Biochemist: The target is a bacterial nucleoside 2-deoxyribosyltransferase: MMIYIAAPLFNDIERSRNHEFTISLEKEDFKVYLPQRDGGLFYEYIEQGFSIQDSRSYIFKKDIEAIDNSDIILCLLDGRVLDEGMCFELGYGFAKGKICIGYKTDHRTQDKFGNNIMIDCALKQIFNNRNELIKYICTLKNDHYAKNTYKDRTLV

The starting minibinder is: SSEEERRELRAAIRKLFEKYGIEAPDVESMSEEDLLRLLNEYMREFVRQANRARAAGDSDRLAAVFDKYPEFRRLRYELEALMAQ

A model of the two together, with the target as the first chain:
């Protein structure tokens, strides 16, 4: 099973949290696409000397292909305002039938009605504890393999 | 372990150089600082290749750079993460 990390990545704290989450999932034998690692950062590409047009086109293409190839979209929801890129990736993944899961620990930004309706309703579940989220995703992995084995037997 | 991760990363870098036909120094004996410098040198050359390909209208060469550049970037990312430990 492959997991796409949909998260803000605009400062060192955010990128470090994304990395740590990715490592935790990879230790559980998940394949993880981390955009800041596997796709790249726009400003880094510009700093390296790529054209703006090429950088935008290829980052977008890489991230879309990664979502298409993923089973799970993991959305990191912390922050005063939800990340626009994450919201787009969630919407695209939801439309493509991906399992969309949220993670939110920032109590200071919690609205009494939750996040925007389009975001919250697209998410299958929102967790505030990393270990519980990982356990849940592990059950999805086990259920996935069990269903595939059962389908193979019923075809015989 | 961190030491096993570092060995696996060096093996991955060596394999990547072999994949793209790069004649490389002994990756296993280089310092991490020298490896980072080497990766950065190749990645800068790839940027120049992409910009020349764009100027020439050579879409095949441009696409080839965008196939290989992220592979090198990923290994640089992993190396930087280990060096920060």
């Amino acid at each position: 099973m492959m997991i796409y990390i949909a998260a803000p990545l605009f400062n060192d704290i955010e990128r470090s949290r994304n990395h740590e989450f990715t490592i935790s999932l990879e230790k559980e034998d998940f394949k993880v696409y981390l955009p800041q690692r596997d796709g790249g950062l726009f400003y880094e590409y510009i700093e390296q000397g790529f054209s703006i047009q090429d950088s935008r086109s290829y980052i977008f293409k890489k991230d879309i292909e990664a979502i298409d190839n993923s089973d799970i979209i993991l959305c990191l929801l912390d922050g005063r305002v939800l990340d626009e890129g994450m919201c787009f990736e969630l919407g695209y993944g939801f439309a493509k039938g991906k399992i969309c899961i949220g993670y939110k620990t920032d109590h200071r930004t919690q609205d009494k009605f939750g996040n925007n309706i389009m975001i919250d309703c697209a998410l299958k579940q929102i967790f505030n504890n990393r270990n519980e989220l990982i356990k849940y995703i592990c059950t999805l992995k086990n259920d996935h393999y069990a269903k595939n084995t059962y389908k193979d037997r019923t075809l015989v | 372990s961190s030491e096993e991760e570092r060995r696996e990363l060096r093996a991955a870098i060596r394999k990547l150089f072999e994949k793209y036909g790069i004649e490389a120094p002994d990756v296993e004996s280089m310092s991490e600082e020298d490896l980072l410098r080497l990766l950065n040198e190749y990645m800068r050359e790839f940027v120049r290749q992409a910009n020349r390909a764009r100027a020439a209208g050579d879409s095949d060469r441009l696409a080839a750079v965008f196939d290989k550049y992220p592979e090198f970037r990923r290994l640089r990312y992993e190396l930087e993460a280990l060096m920060a430990q």

Structural biologist: Every structure and binding outcome here is computed rather than measured.

Biochemist: What happens with F66N and Y69F, in the binder's third helix?

Structural biologist: Predicted affinity decreases. In the starting template, both rings rest against the target's Y45 and F50, and F66 also reaches its D54 and Y58. The mutant cannot be placed reliably. Small, polar asparagine probably suits this aromatic patch poorly, though the mutations aren't separated.

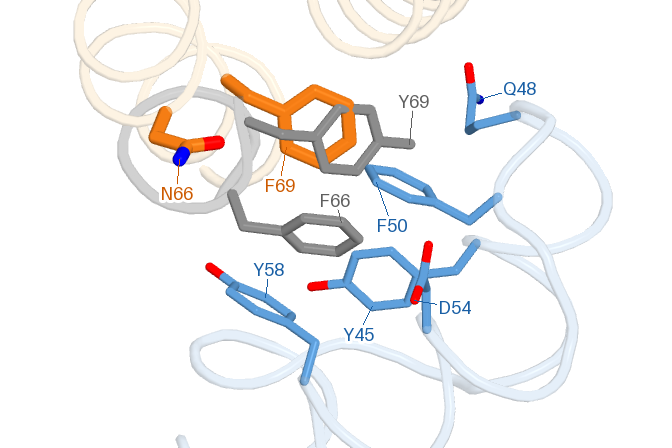
F66N and Y69F near target Y45, F50 and Y58, with old side chains gray, new ones orange and target residues blue. Throughout, dashed lines are the polar contacts of just the one model drawn; the description keeps to bonds found in a majority of the models.

Biochemist: And F46Q, in the second helix?

Structural biologist: Predicted binding is stronger, so this becomes the template. Neither phenylalanine nor glutamine makes a consistent contact with the target, which leaves the gain unexplained.

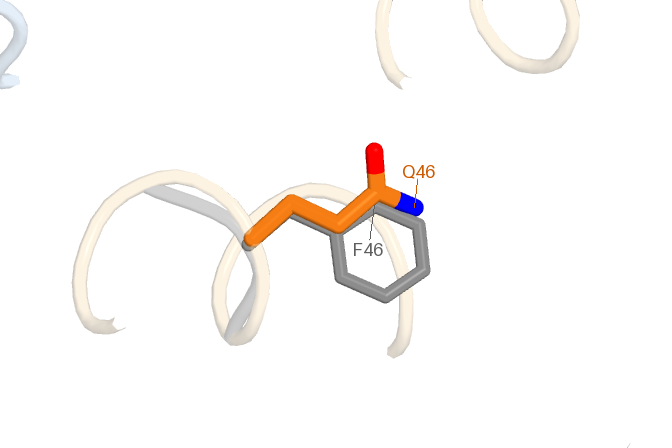
F46Q, with no target residue close enough to draw.

Biochemist: What about R73N, in the third helix?

Structural biologist: Predicted affinity falls sharply. R73 hydrogen-bonds to the target's backbone at Q36 and R37, lies against its G40 and forms a salt bridge with its E44. With shorter, neutral asparagine, the binder's position becomes uncertain. This template seems to depend on arginine's reach or charge.

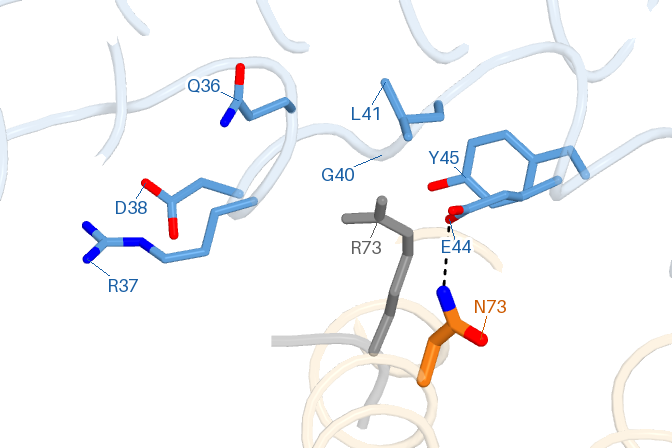
R73N near target Q36, R37, G40 and E44.

Biochemist: How do V47M and A50V fare, in the second helix?

Structural biologist: Predicted affinity is lower. V47 sits against the target's Q48, G49 and F50, but methionine misses F50. Binder residue 50 still touches that ring as valine. Elsewhere, the binder's N51 loses its hydrogen bond to the backbone of target G49, and its F66 leaves target Y45. The added bulk may nudge the binder away from this loop.

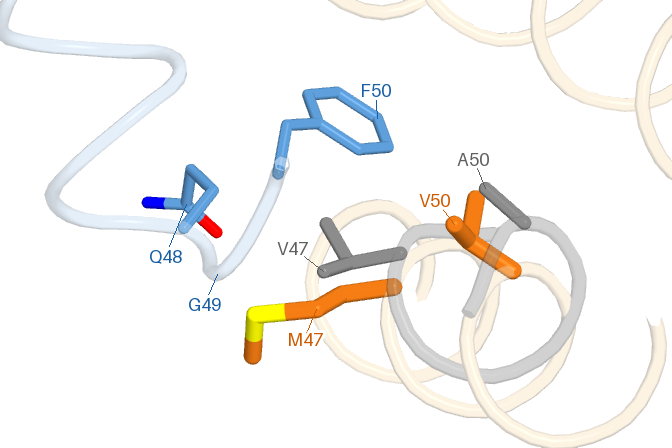
V47M and A50V beside target Q48, G49 and F50.

Biochemist: Suppose the binder has R54Y, in the second helix, with R73K.

Structural biologist: It is much less likely to bind, by the model, and has no dependable placement. Tyrosine cannot form R54's salt bridge with target D54. Lysine keeps R73's charge but lacks the broad tip that hydrogen-bonds to the target's backbone. Either change could be responsible.

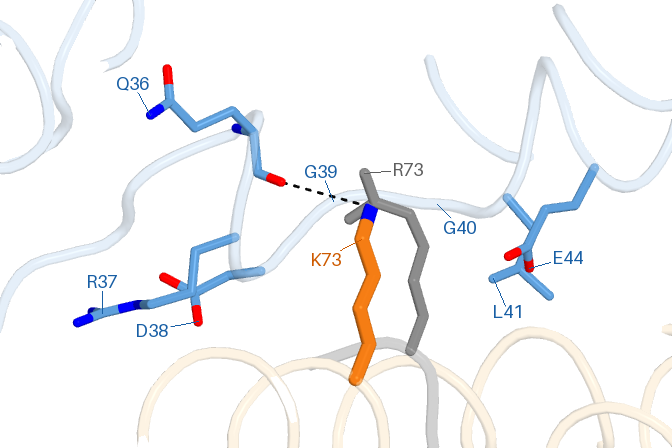
R73K near target Q36, R37 and E44.

Biochemist: And R54L with R76Q, in the third helix?

Structural biologist: Predicted binding is far weaker, with no clear arrangement for the complex. These arginines pair with the target's D54 and E44, respectively. Both replacements are neutral, so the lost charge pairing is a plausible cause.

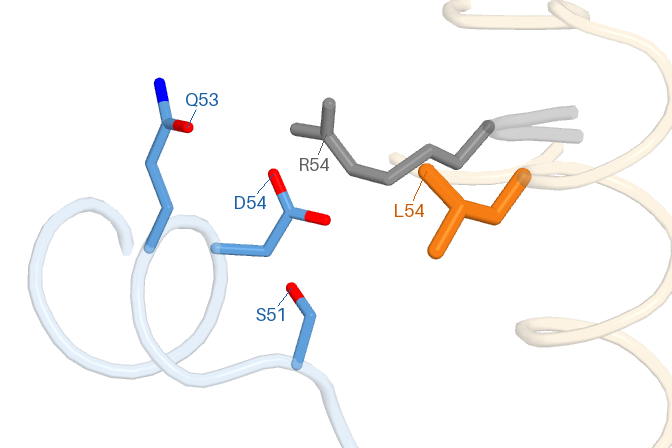
R54L near target S51, Q53 and D54.

Biochemist: What do S59V and F66V do in the third helix?

Structural biologist: They lower predicted affinity, and the model cannot settle on a placement. S59 only grazes target Y58, whereas F66 spans the aromatic patch. Valine is hydrophobic but probably too short to replace that ring, although S59V may contribute.

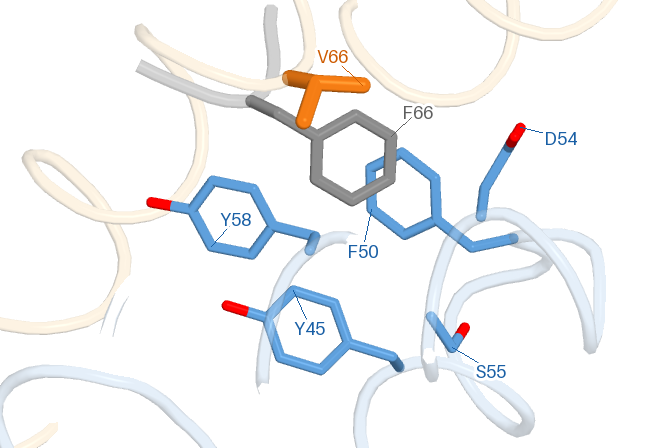
F66V facing target Y45, F50, D54 and Y58.

Biochemist: What about P70R, in the same helix?

Structural biologist: Predicted affinity increases, and the template takes on R70. Proline only brushes the target's D38 and Y45. Arginine extends along its D38, G39 and Y58, hydrogen-bonding to the D38 backbone and to Y58. The binder's D67 also gains a hydrogen bond to Y58. These additions apparently outweigh the nearby positive charge of target K62 and the loss of binder N51's hydrogen bond.

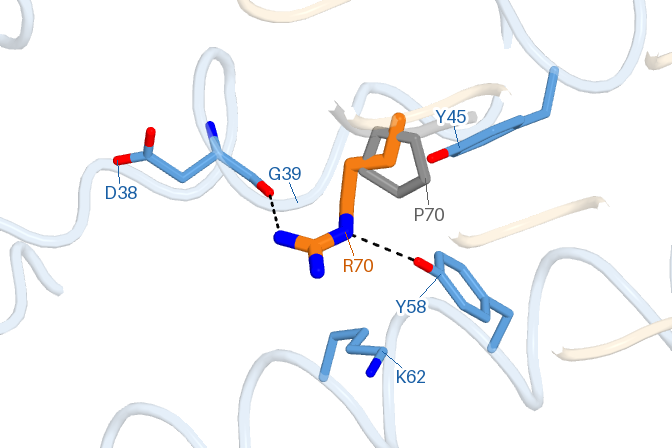
P70R among target D38, G39, Y58 and K62.

Biochemist: How about its neighbors, with D67Y and Y69V?

Structural biologist: Predicted binding is weaker. D67 hydrogen-bonds to target Y58 and pairs with target K62, while tyrosine merely skims Y58. V69 keeps the contacts with the target's Y45 and F50, but the binder's R70 loses its hydrogen bond to Y58. Disruption of that polar network may be the cost, though the smaller side chain at 69 could matter too.

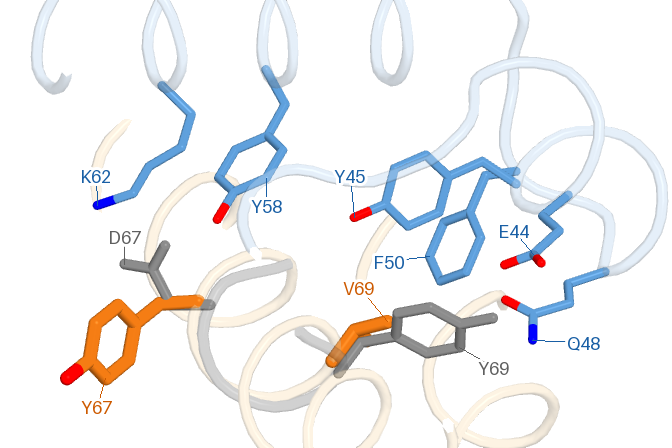
D67Y and Y69V near target Y45, F50, Y58 and K62.

Biochemist: And Y69F together with R73N?

Structural biologist: Predicted affinity is higher, and both join the template. F69 adds target Q48 to its contacts with Y45 and F50. N73 gives up arginine's salt bridge and backbone bonds but hydrogen-bonds to target E44. Meanwhile, the binder's R70 trades its bond to target Y58 for one to the backbone of target R37.

Biochemist: Why does R73N behave differently here?

Structural biologist: R70 is now present and may take over the job of holding that backbone. Y69F arrives at the same time, though, so neither mutation can be credited alone.

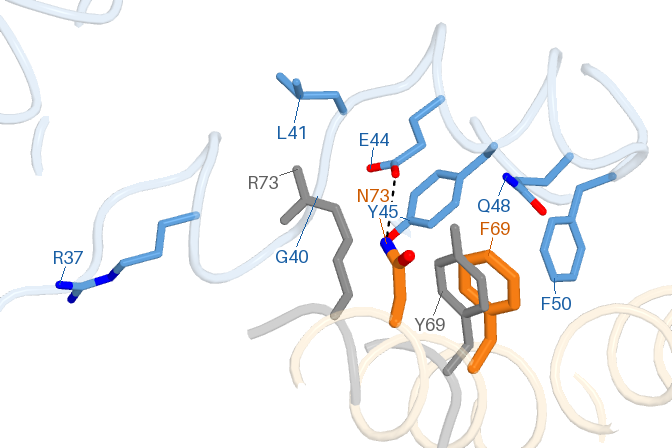
Y69F and R73N near target E44, Y45, Q48 and F50.

Biochemist: What does E28A do, in a binder loop?

Structural biologist: Predicted affinity is essentially unchanged, and the template keeps E28. Neither residue engages the target consistently, so this charge appears to matter little.

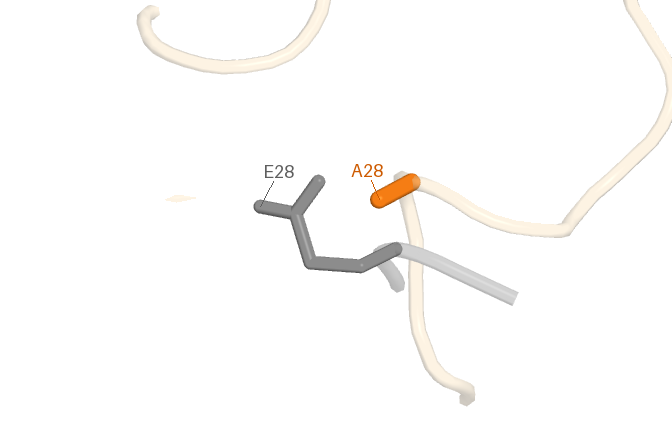
E28A, with no target residue within drawing range.

Biochemist: What about D60P and F66W, in the third helix?

Structural biologist: Predicted affinity drops steeply, and the binder's location is unresolved. D60 hardly reaches target K61, but proline can distort a helix. Tryptophan may also be too large for F66's place among the target's Y45, F50, D54, S55 and Y58.

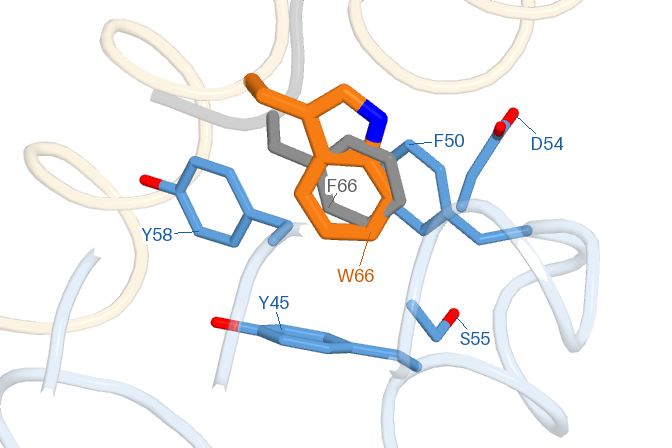
F66W near target Y45, F50, S55 and Y58.

Biochemist: And R70Y with N73Y?

Structural biologist: That mutant is far less likely to bind, by the model. R70's hydrogen bonds to the backbone of target R37 and D38 vanish, as does N73's to target E44. Both tyrosines lean on target L41 instead, with Y73 also touching E44. The binder's D67 loses its salt bridge too. Bulky rings seem poor substitutes for these polar links.

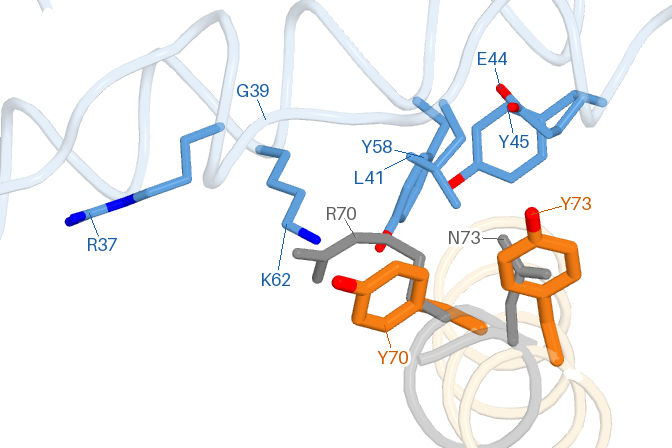
R70Y and N73Y near target R37, L41, E44 and Y58.

Biochemist: How do F66K and R70H turn out?

Structural biologist: Predicted binding is much weaker, and no trustworthy complex emerges. Lysine brings a charge to F66's aromatic surroundings, while histidine is shorter than arginine and mostly neutral, so it may miss the target's backbone. Their effects can't be told apart.

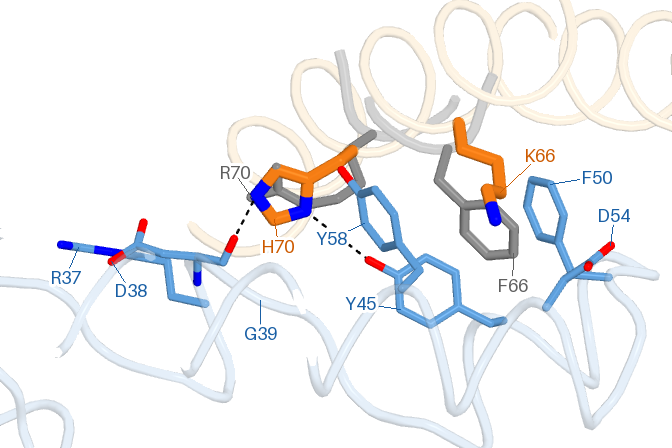
F66K and R70H near target D38, Y45, F50 and Y58.

Biochemist: What about F66M alone?

Structural biologist: Predicted affinity is far lower. Methionine still touches the target's Y45, F50, D54 and Y58, but misses S55. The binder's R54 and L62 no longer nestle against target D54, and its R70 loses the bond to the backbone of target R37. With so much contact retained, I infer that phenylalanine's flat, rigid shape matters beyond its hydrophobicity.

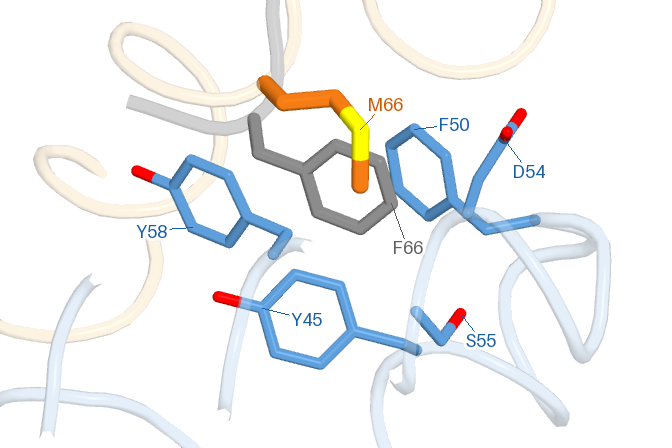
F66M among target Y45, F50, D54, S55 and Y58.

Biochemist: And V47G with E80R, in the third helix?

Structural biologist: Predicted affinity increases, making this the template. V47 lies against the target's G49 and F50, which glycine scarcely reaches. E80 has no consistent contact, and R80 just brushes target E44. Elsewhere, binder V65 meets target F50, binder F69 meets target E44, and binder R70 regains its hydrogen bond to target Y58, though some packing on the target's D54 and Y58 is lost. Less bulk may let the helices settle differently, or the charge reversal may suit acidic E44; neither is isolated.

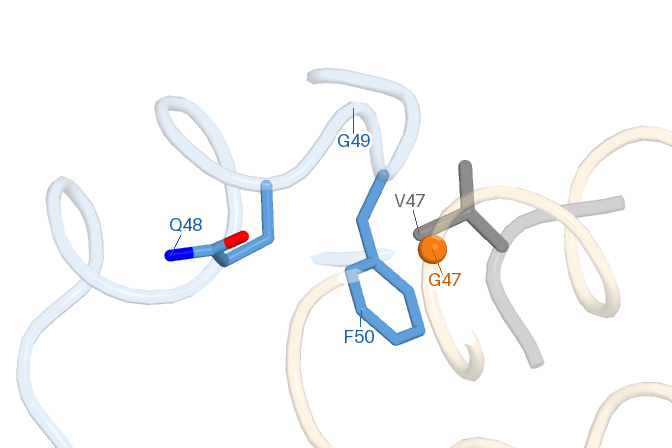
V47G beside target Q48, G49 and F50.

Biochemist: Which design is best overall?

Structural biologist: This one, carrying F46Q, V47G, Y69F, P70R, R73N and E80R. Its interface is modelled with confidence, and its predicted binding is far stronger than the starting design's. The sequence is: SSEEERRELRAAIRKLFEKYGIEAPDVESMSEEDLLRLLNEYMREQGRQANRARAAGDSDRLAAVFDKFREFNRLRYELRALMAQ

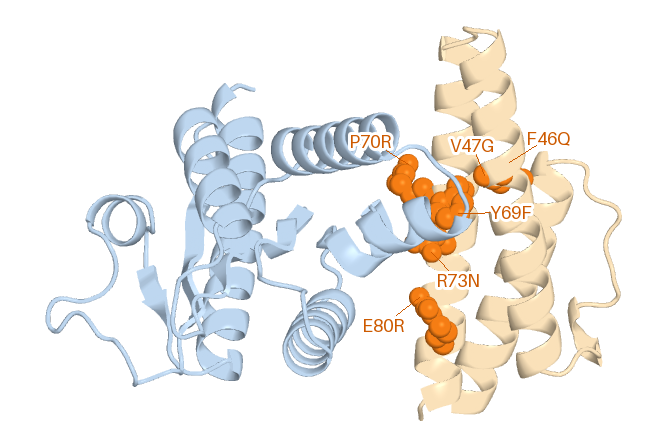
The final complex, with the target pale blue, the binder pale orange and side chains that differ from the start as orange spheres.

Biochemist: So what does this target want from a binder?

Structural biologist: The predictions favor an aromatic center with polar links around it, mostly on the binder's third helix. F66 and F69 cover the target's Y45 and F50, flanked by the binder's A50 and V65. Every mutant replacing F66 has lower predicted affinity, although only methionine is tested alone.

Position 70 favors a long hydrogen-bond donor, arginine, reaching the target's D38 backbone and Y58. Position 73 appears to need arginine in the earlier template, but accepts asparagine alongside R70 and F69.

Around these, binder R54, R74 and R76 pair with target D54, D38 and E44, and binder D67 and E78 with target K62 and R37. Binder Y77 hydrogen-bonds to target H19 and Q36. The contributions of R74, Y77 and E78 are untested.

From the paired mutations, the predictions argue more tentatively against enlarging binder positions 47 and 50, neutralizing 54 and 76, or placing tyrosines at 67, 70 and 73.